# Side-chain changes in a minibinder against Palpitomonas bilix profilin

The binder covered a surface of Palpitomonas bilix profilin made up of exposed β-strands, their neighboring loops and parts of the adjoining helices. This surface offered several aliphatic side chains, with polar and charged residues around them.

Target sequence: MNSWKKLLVERLIEEDGAKGAVIWGLDGSVCACAGMSGSEAEFMEVDRVLEDPAEAKLRGVFLNGERFTVLSAPSGQCLKAICGDVVLTAAKSRTTIIAAMHTVSSDKLITTSGKGAEELAQELRESDC

The starting design was an 87-residue minibinder that faced the target with three strands, nearby loops and its second helix.

Starting binder sequence: SRYTVTAYAYEDDDGSEAFVIVIRRDGREAGTPEQGIQMKPEDEDEAREQIERWAEENEVEDPDEIAEAAIRKFRKARRKLRAYRAA

Structure prediction before any mutation:
């Protein structure tokens, strides 16, 4: 049984309401995914934002042919980006990159979207992962 | 043509307020603001200016109505963010 898949489904899909999520190793290998394929192209775009947030804020990030506007990417540890009503959240631990997509309504704060990915990455960092 | 207007407020990396306004043409699939506009205005005045320019360039039928709706959504989003930060 894949324990990464359990974490992804319980913490990101069921508890946090993501419509899609992926956990990558830092080399782009897919530890788990659901609702997102975790393709090499997706990984490279997310990793590009985390490595060079200033450039990404200027150019945007491209996922599956859609241009997302980068809203926040402090210190290369996490990012939040939006296209229409879809928010991409990604967060990095010592060994993983966790990404999730949420559909947001006008009644919700973007700030509260994607907390599951941020919290899981933080918990992994606290466990030296 | 009819449009859907959404606004979001969030805390930028330096702790300041930041905003996104999305105007989409109705009948389009979620995620893509095709035939619309997605912007990150610094304040309400810039939001009005960008919306007015977009509406003129795209010959939007009711530009004042759309701009008013967007500014209402912008103000609502800003109020929600400020309330959240104060809690």
């Amino acid at each position: 049984m894949n324990s990464w898949k359990k974490l992804l489904v319980e913490r990101l899909i069921e508890e946090d309401g993501a419509k899609g999520a992926v956990i990558w190793g830092l080399d782009g290998s897919v530890c788990a995914c659901a609702g997102m394929s975790g393709s090499e192209a997706e990984f490279m775009e997310v990793d590009r934002v985390l490595e060079d947030p200033a450039e990404a804020k200027l150019r945007g990030v491209f996922l599956n042919g859609e241009r997302f506007t980068v809203l926040s990417a402090p210190s290369g540890q996490c990012l939040k980006a939006i296209c229409g009503d879809v928010v991409l959240t990604a967060a990095k631990s010592r060994t993983t990159i966790i990404a999730a997509m949420h559909t947001v309504s006008s009644d919700k704060l973007i700030t509260t979207s994607g907390k599951g990915a941020e919290e899981l990455a933080q918990e992994l960092r606290e466990s030296d992962c | 043509s009819r449009y859907t207007v959404t606004a979001y407020a969030y805390e930028d990396d330096d702790g300041s307020e930041a905003f996104v306004i999305v105007i989409r043409r109705d009948g389009r699939e979620a995620g893509t603001p095709e035939q619309g506009i997605q912007m990150k205005p610094e304040d309400e005045d810039e939001a009005r200016e960008q919306i007015e320019r977009w509406a003129e360039e795209n010959e939007v039928e009711d530009p004042d109505e759309i701009a008013e709706a967007a500014i209402r959504k912008f103000r609502k989003a800003r109020r929600k963010l400020r309330a959240y930060r104060a809690a």

All structures and outcomes described here were predicted by computation, and none was measured in an experiment. Each mutant was made from, and compared with, the best design up to that point, called the parent.

## The first strand and the adjoining sheet

Y8F, in the binder's first strand, was computed to be neutral, and the parent was retained. Tyr8 had rested against Ile82, Val104 and Ile110 of the target, and phenylalanine reached the same residues. The ring therefore seemed sufficient for this hydrophobic patch, with little contribution from the hydroxyl.

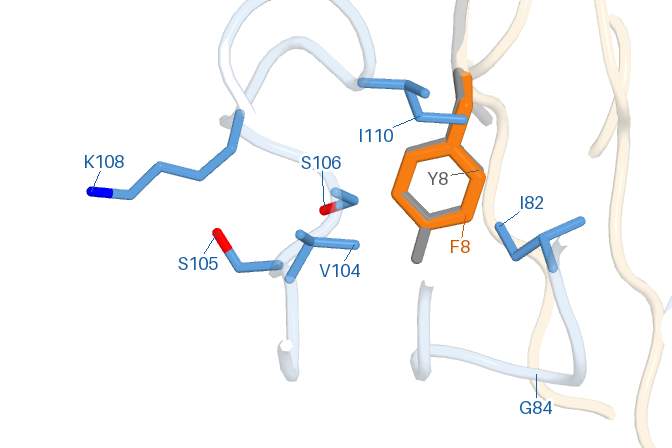
The Y8F change is shown with the old side chain in gray, the new one in orange and target residues, including Ile82, Val104 and Ile110, in blue. In every panel, a dashed line is a polar contact in that particular model; some don't hold up in repeat predictions, and the text doesn't count them.

Farther along the strand, D12N was computed to be unfavorable and was not kept. The binder's Asp12 had formed a salt bridge with target Lys57. Asparagine has a similar size but no charge, so loss of that pairing was a plausible cause, although the mutant could not be placed on the target reliably enough to examine its contacts.

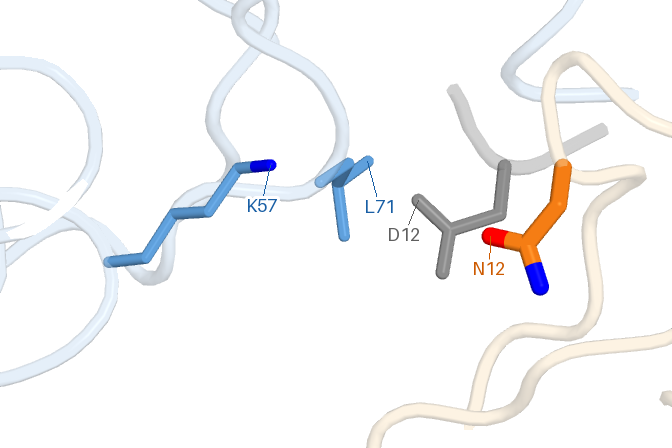
The D12N change is shown with target residues Lys57 and Leu71.

The neighboring change, E11L, was computed to make no appreciable difference and was set aside. Glutamate and leucine both only grazed target Thr111. The binder's Tyr84 gained a contact with that threonine, but neither this nor the more hydrophobic side chain brought a net benefit.

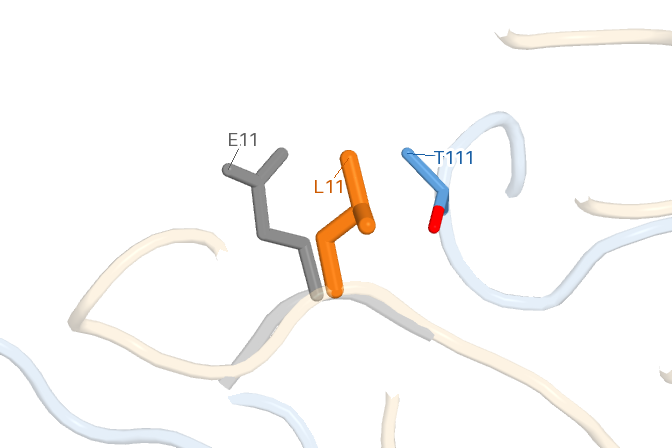
The E11L change is shown beside target Thr111.

A mutant combining A9G in the first strand with E34I in the third was computed to be favorable and became the parent. Binder Ala9 had lightly touched target Leu109, and glycine made similarly marginal contact with Leu109 and Ile110. Binder Glu34 had lacked a consistent partner, whereas isoleucine lay against target Cys83 and Gly84. The binder's Gln38 also gained packing against target Thr69. The added nonpolar contact may have helped, but neither change was made alone, so the gain could not be assigned to either.

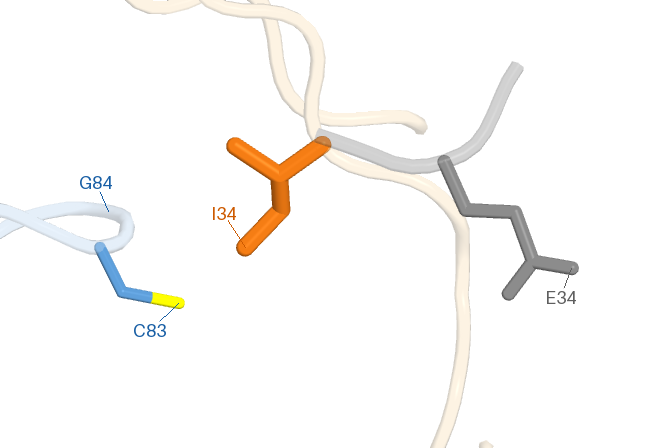
The E34I change is shown near target Cys83 and Gly84, with the old binder superimposed on the new pose.

## The periphery and the second strand

E59D, in a binder loop, was computed to be neutral and was not carried forward. Neither glutamate nor the shorter aspartate engaged the target consistently, in keeping with the indifferent result of a change that preserved the charge.

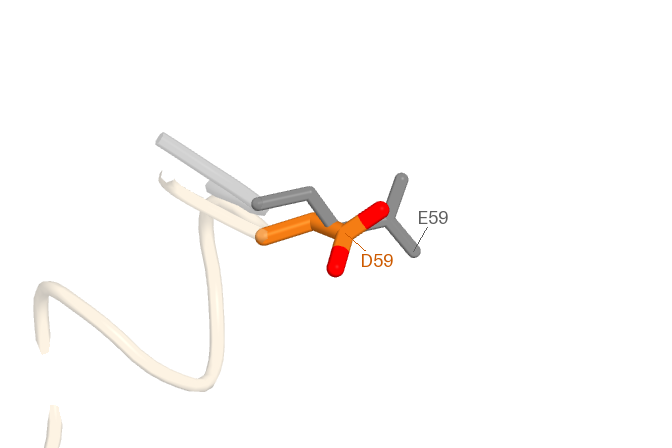
The E59D change is shown with no target residue close enough to be drawn.

Together, D12E in the first strand and V20W in the second were computed to have little net effect, leaving the parent in place. Glutamate preserved the salt bridge to target Lys57. Binder Val20 had contacted target Leu71 and Ile82, while tryptophan contacted Thr69 and Ile82 and hydrogen-bonded to the Gly84 backbone.

Elsewhere, binder Tyr8 gained a hydrogen bond to the backbone of target Val104 but lost its packing against Ile82. Binder Ile34 and Lys80 also lost packing against target Gly84 and Asp107, respectively. The bulky indole may thus have redistributed contacts without improving the overall fit.

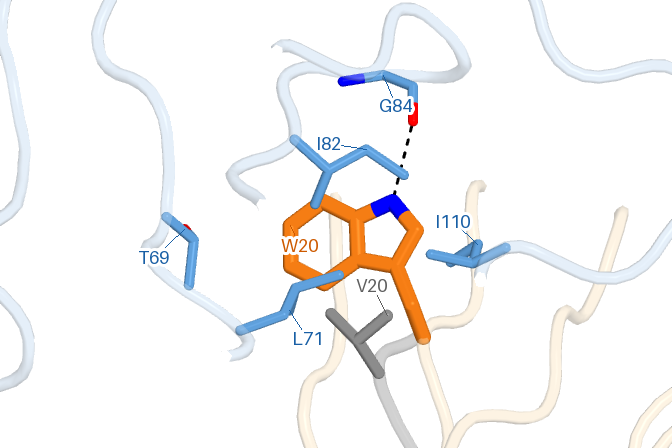
The V20W change is shown among target residues including Thr69, Leu71, Ile82 and Gly84.

## The second helix and the aromatic contacts

K80S, in the binder's second helix, was computed to be favorable and was carried forward. Lysine had lain against target Asp107, whereas serine lay against Leu109, and binder Thr6 lost its contact with target Ser106. Although the lysine had formed a salt bridge with Asp107 in the starting design, a positive charge was apparently dispensable here. A short side chain may have let the helix settle more easily against this target loop.

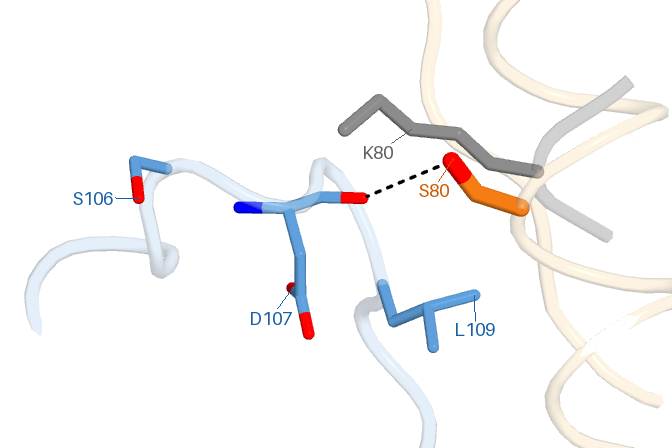
The K80S change is shown with target Ser106, Asp107 and Leu109.

In the first strand, Y8L was computed to be strongly unfavorable and was rejected. The parent's Tyr8 had been surrounded by target Ile82, Val104, Lys108 and Ile110, and no dependable binding pose emerged for the mutant. Since phenylalanine had been tolerated, hydrophobic character alone appeared insufficient. The patch probably called for the reach and flat face of an aromatic ring.

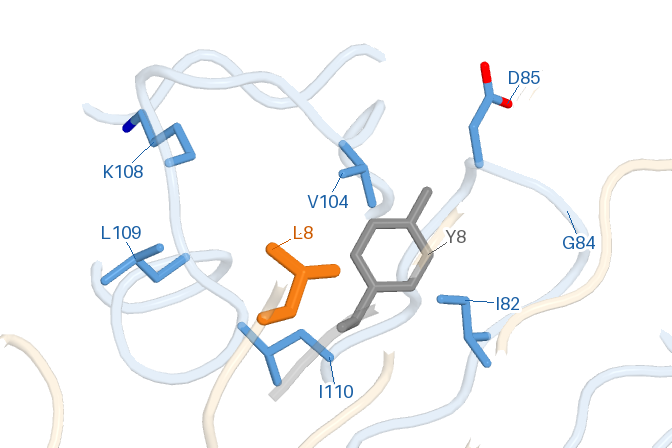
The Y8L change is shown among target residues including Ile82, Val104, Lys108 and Ile110.

Removing a hydroxyl from the second helix through Y84F was computed to be unfavorable, so tyrosine stayed. Both rings contacted Leu109, Thr111 and Thr112 of the target. The result suggested a role for the hydroxyl, but the unchanged contacts did not reveal one.

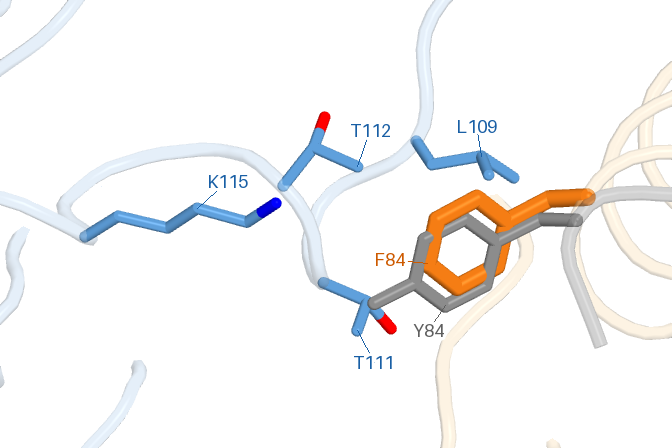
The Y84F change is shown with target Leu109, Thr111, Thr112 and Lys115.

## The sheet margins and the first helix

G36V, in the third strand, was computed to be favorable, and this mutant became the parent. Binder Gly36 had made no persistent contact, while valine reached target Thr69. Valine is β-branched and generally suits a strand better than flexible glycine, so the benefit could have come from the new contact, a steadier sheet or both.

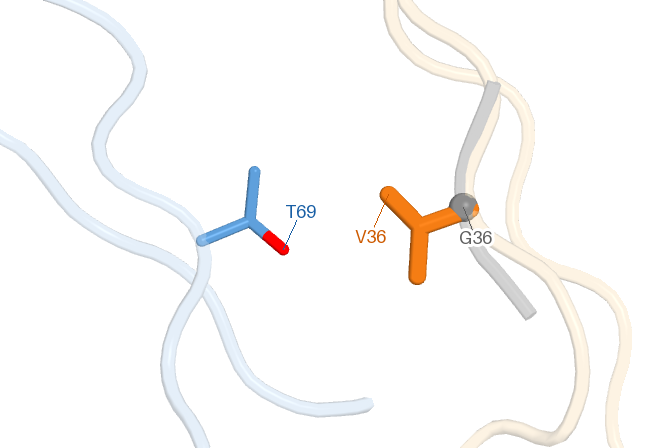
The G36V change is shown beside target Thr69.

Early in the first strand, T6A was computed to be neutral and was not adopted. By this stage binder Thr6 had no stable partner on the target, and alanine only brushed target Ser106. Neither side chain appeared to contribute much to the interface.

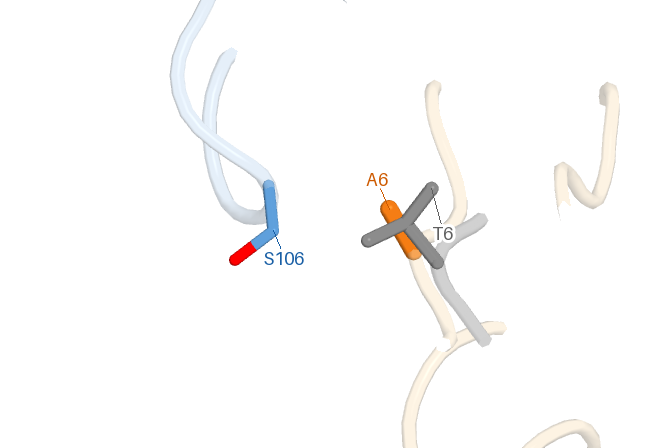
The T6A change is shown beside target Ser106.

The charge reversal E49R, in the binder's first helix, was computed to be unfavorable and was discarded. Neither residue made sustained contact with the target, so the interface contacts offered no explanation. Altered electrostatics within the binder remained one possibility.

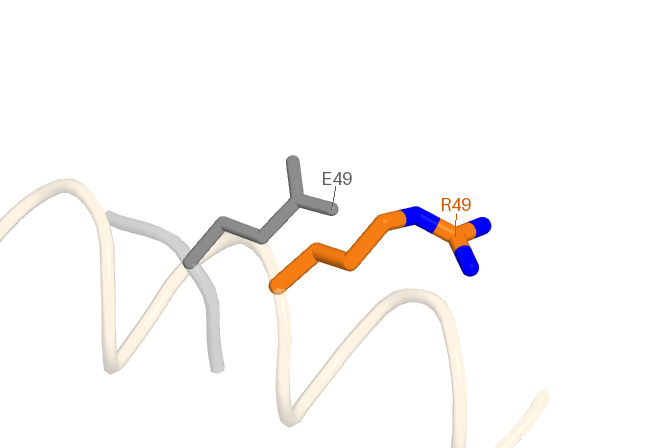
The E49R change is shown with the old binder superimposed on the new pose and no target residue near enough to be drawn.

## The strand pairing with the target

G9F, in the first strand, was computed to be strongly unfavorable, and glycine was retained. In the parent, the Gly9 backbone had hydrogen-bonded to the backbones of target Lys108 and Ile110. Phenylalanine gained side-chain contact with target Leu109 but kept only the bond to Ile110. The backbone of binder Glu11 also lost its hydrogen bond to target Thr111, and binder Leu81 lost contact with Leu109. The ring probably displaced Leu81 and hindered the close approach of the two backbones.

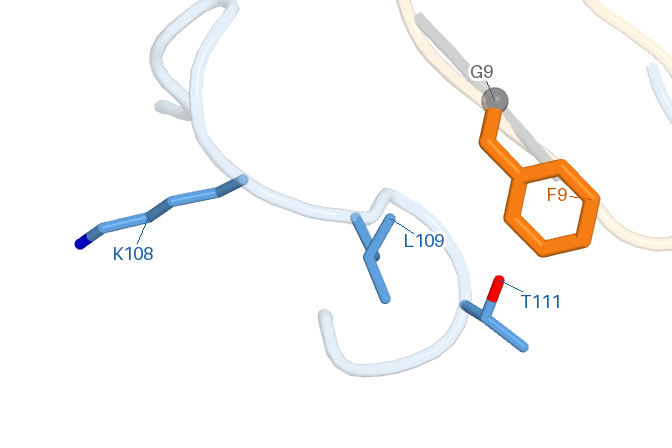
The G9F change is shown with target Lys108, Leu109 and Thr111.

At the preceding position, Y8R was computed to be unfavorable and was not kept. Tyrosine had contacted target Ile82, Asp85, Val104, Lys108 and Ile110. Arginine formed a salt bridge with Asp85 and hydrogen bonds to the backbones of target Val104 and Ser105, but retained packing only against Ile110. These polar interactions, which compete with water, apparently did not make up for the broad contact of an aromatic ring.

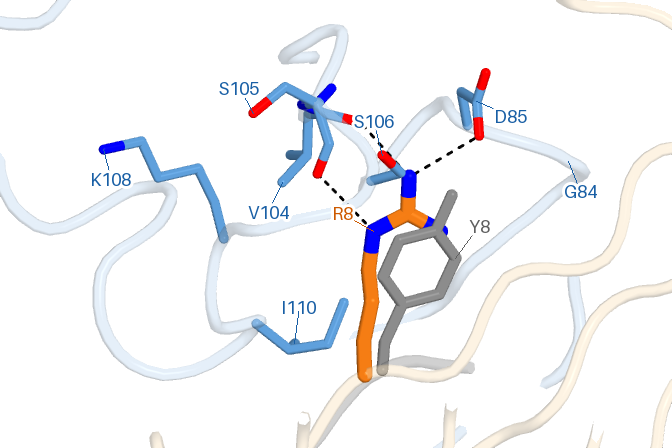
The Y8R change is shown among target residues including Asp85, Val104, Ser105 and Ile110.

## The helix–loop contact and the sheet face

The combination of F74W and S80A, both in the second helix, was computed to be neutral, and the parent stood. Binder position 74 had no regular target contact with either ring. Ser80, which in this parent hydrogen-bonded to the backbone of target Asp107, gave way to an alanine that only skimmed Leu109. Either the bond mattered little or the tryptophan compensated indirectly.

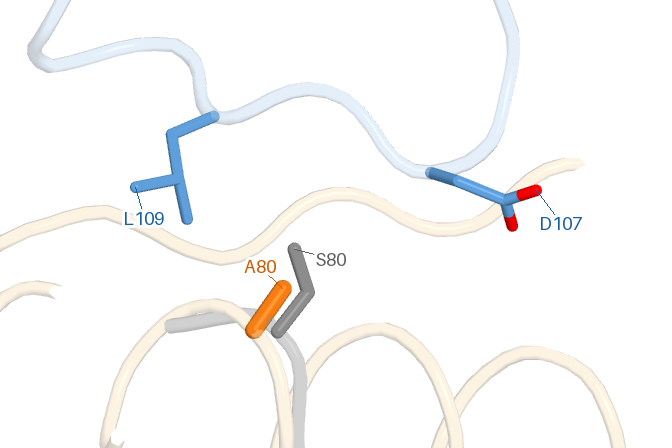
The S80A change, made together with F74W, is shown with target Asp107 and Leu109.

When paired instead with the loop change P41A, S80A gave a mutant that was computed to be unfavorable and was dropped. Neither proline nor alanine at binder position 41 held a contact with the target, and Ala80 again traded the bond to target Asp107 for a glancing contact with Leu109. This time the backbone hydrogen bonds from binder Gly9 to target Ile110 and from binder Glu11 to target Thr111 were also lost. Removing the rigid proline may have loosened the binder, but neither change was examined alone.

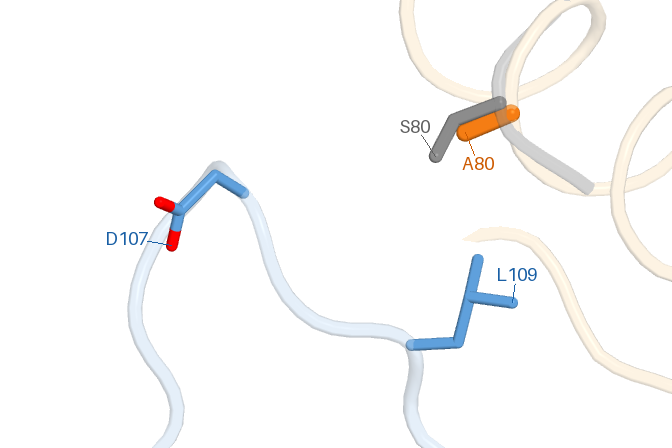
The S80A change, made together with P41A, is shown with target Asp107 and Leu109.

V20I, in the second strand, was computed to be unfavorable, so valine remained. Binder Val20 had rested against target Leu71. Isoleucine kept that contact and extended to target Thr69, while binder Val36 lost its own contact with Thr69. The two side chains may have competed for the same surface. Size alone was an unlikely explanation, since tryptophan had been tolerated here, albeit alongside D12E and in a parent that still had Gly36.

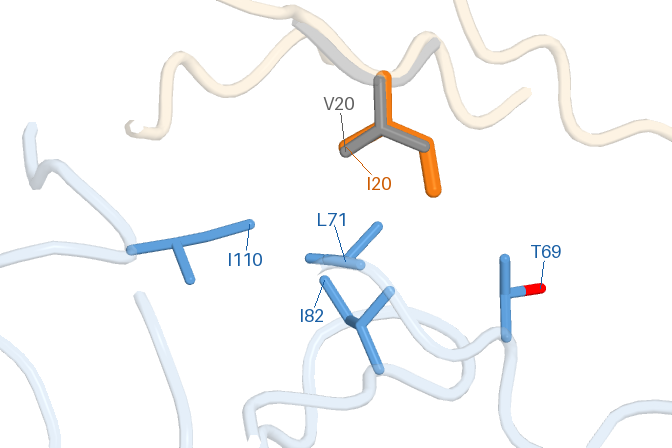
The V20I change is shown with target Thr69, Leu71, Ile82 and Ile110.

## The interface as a whole

The best design carried A9G, E34I, G36V and K80S. It was computed to be far more favorable than the starting design, and its interface was predicted with confidence.

Final binder sequence: SRYTVTAYGYEDDDGSEAFVIVIRRDGREAGTPIQVIQMKPEDEDEAREQIERWAEENEVEDPDEIAEAAIRKFRKARRSLRAYRAA

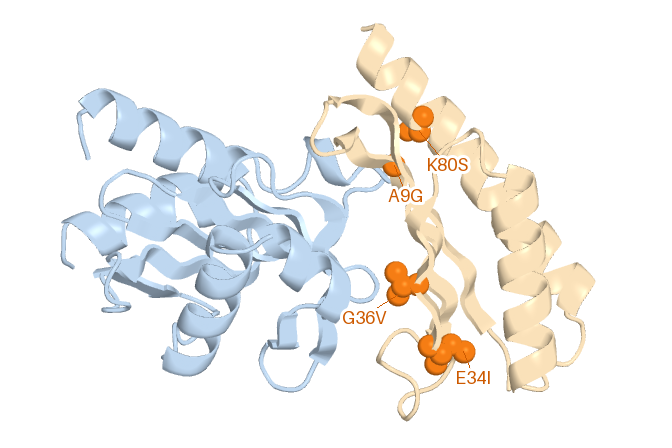
The whole final complex is shown with the target in pale blue, the binder in pale orange and the side chains that differ from the start as orange spheres.

The predictions favored a binder whose first strand lay close against target residues Lys108 to Thr111, held by backbone hydrogen bonds from Gly9 and Glu11. They favored an aromatic ring at binder position 8, over target Ile82, Val104 and Ile110, and minimal bulk at position 9. An acidic residue was preferred to asparagine at position 12, although in the final complex it was binder Asp13 that paired with target Lys57.

Across the sheet, the predictions favored compact nonpolar side chains, with binder Val20 on target Leu71 and binder Val36 on target Thr69. The binder's Tyr10 and Gln38 also covered Leu71, and its Val22 and Pro33 lay against target Gly84, though these positions were never varied. Binder Ile34 was not among the final contacts, so its own contribution remained uncertain. In the second helix, the preferred arrangement placed a small serine at position 80 beside the backbone of target Asp107, with binder Leu81 and a tyrosine at position 84 over target Leu109.

The predictions argued against leucine or arginine at binder position 8, a bulky ring at 9, isoleucine at 20 alongside Val36, phenylalanine at 84 and arginine at 49, as well as P41A combined with S80A. On this surface, a new side-chain contact was generally not predicted to help when it came at the expense of the backbone pairing or the established hydrophobic packing.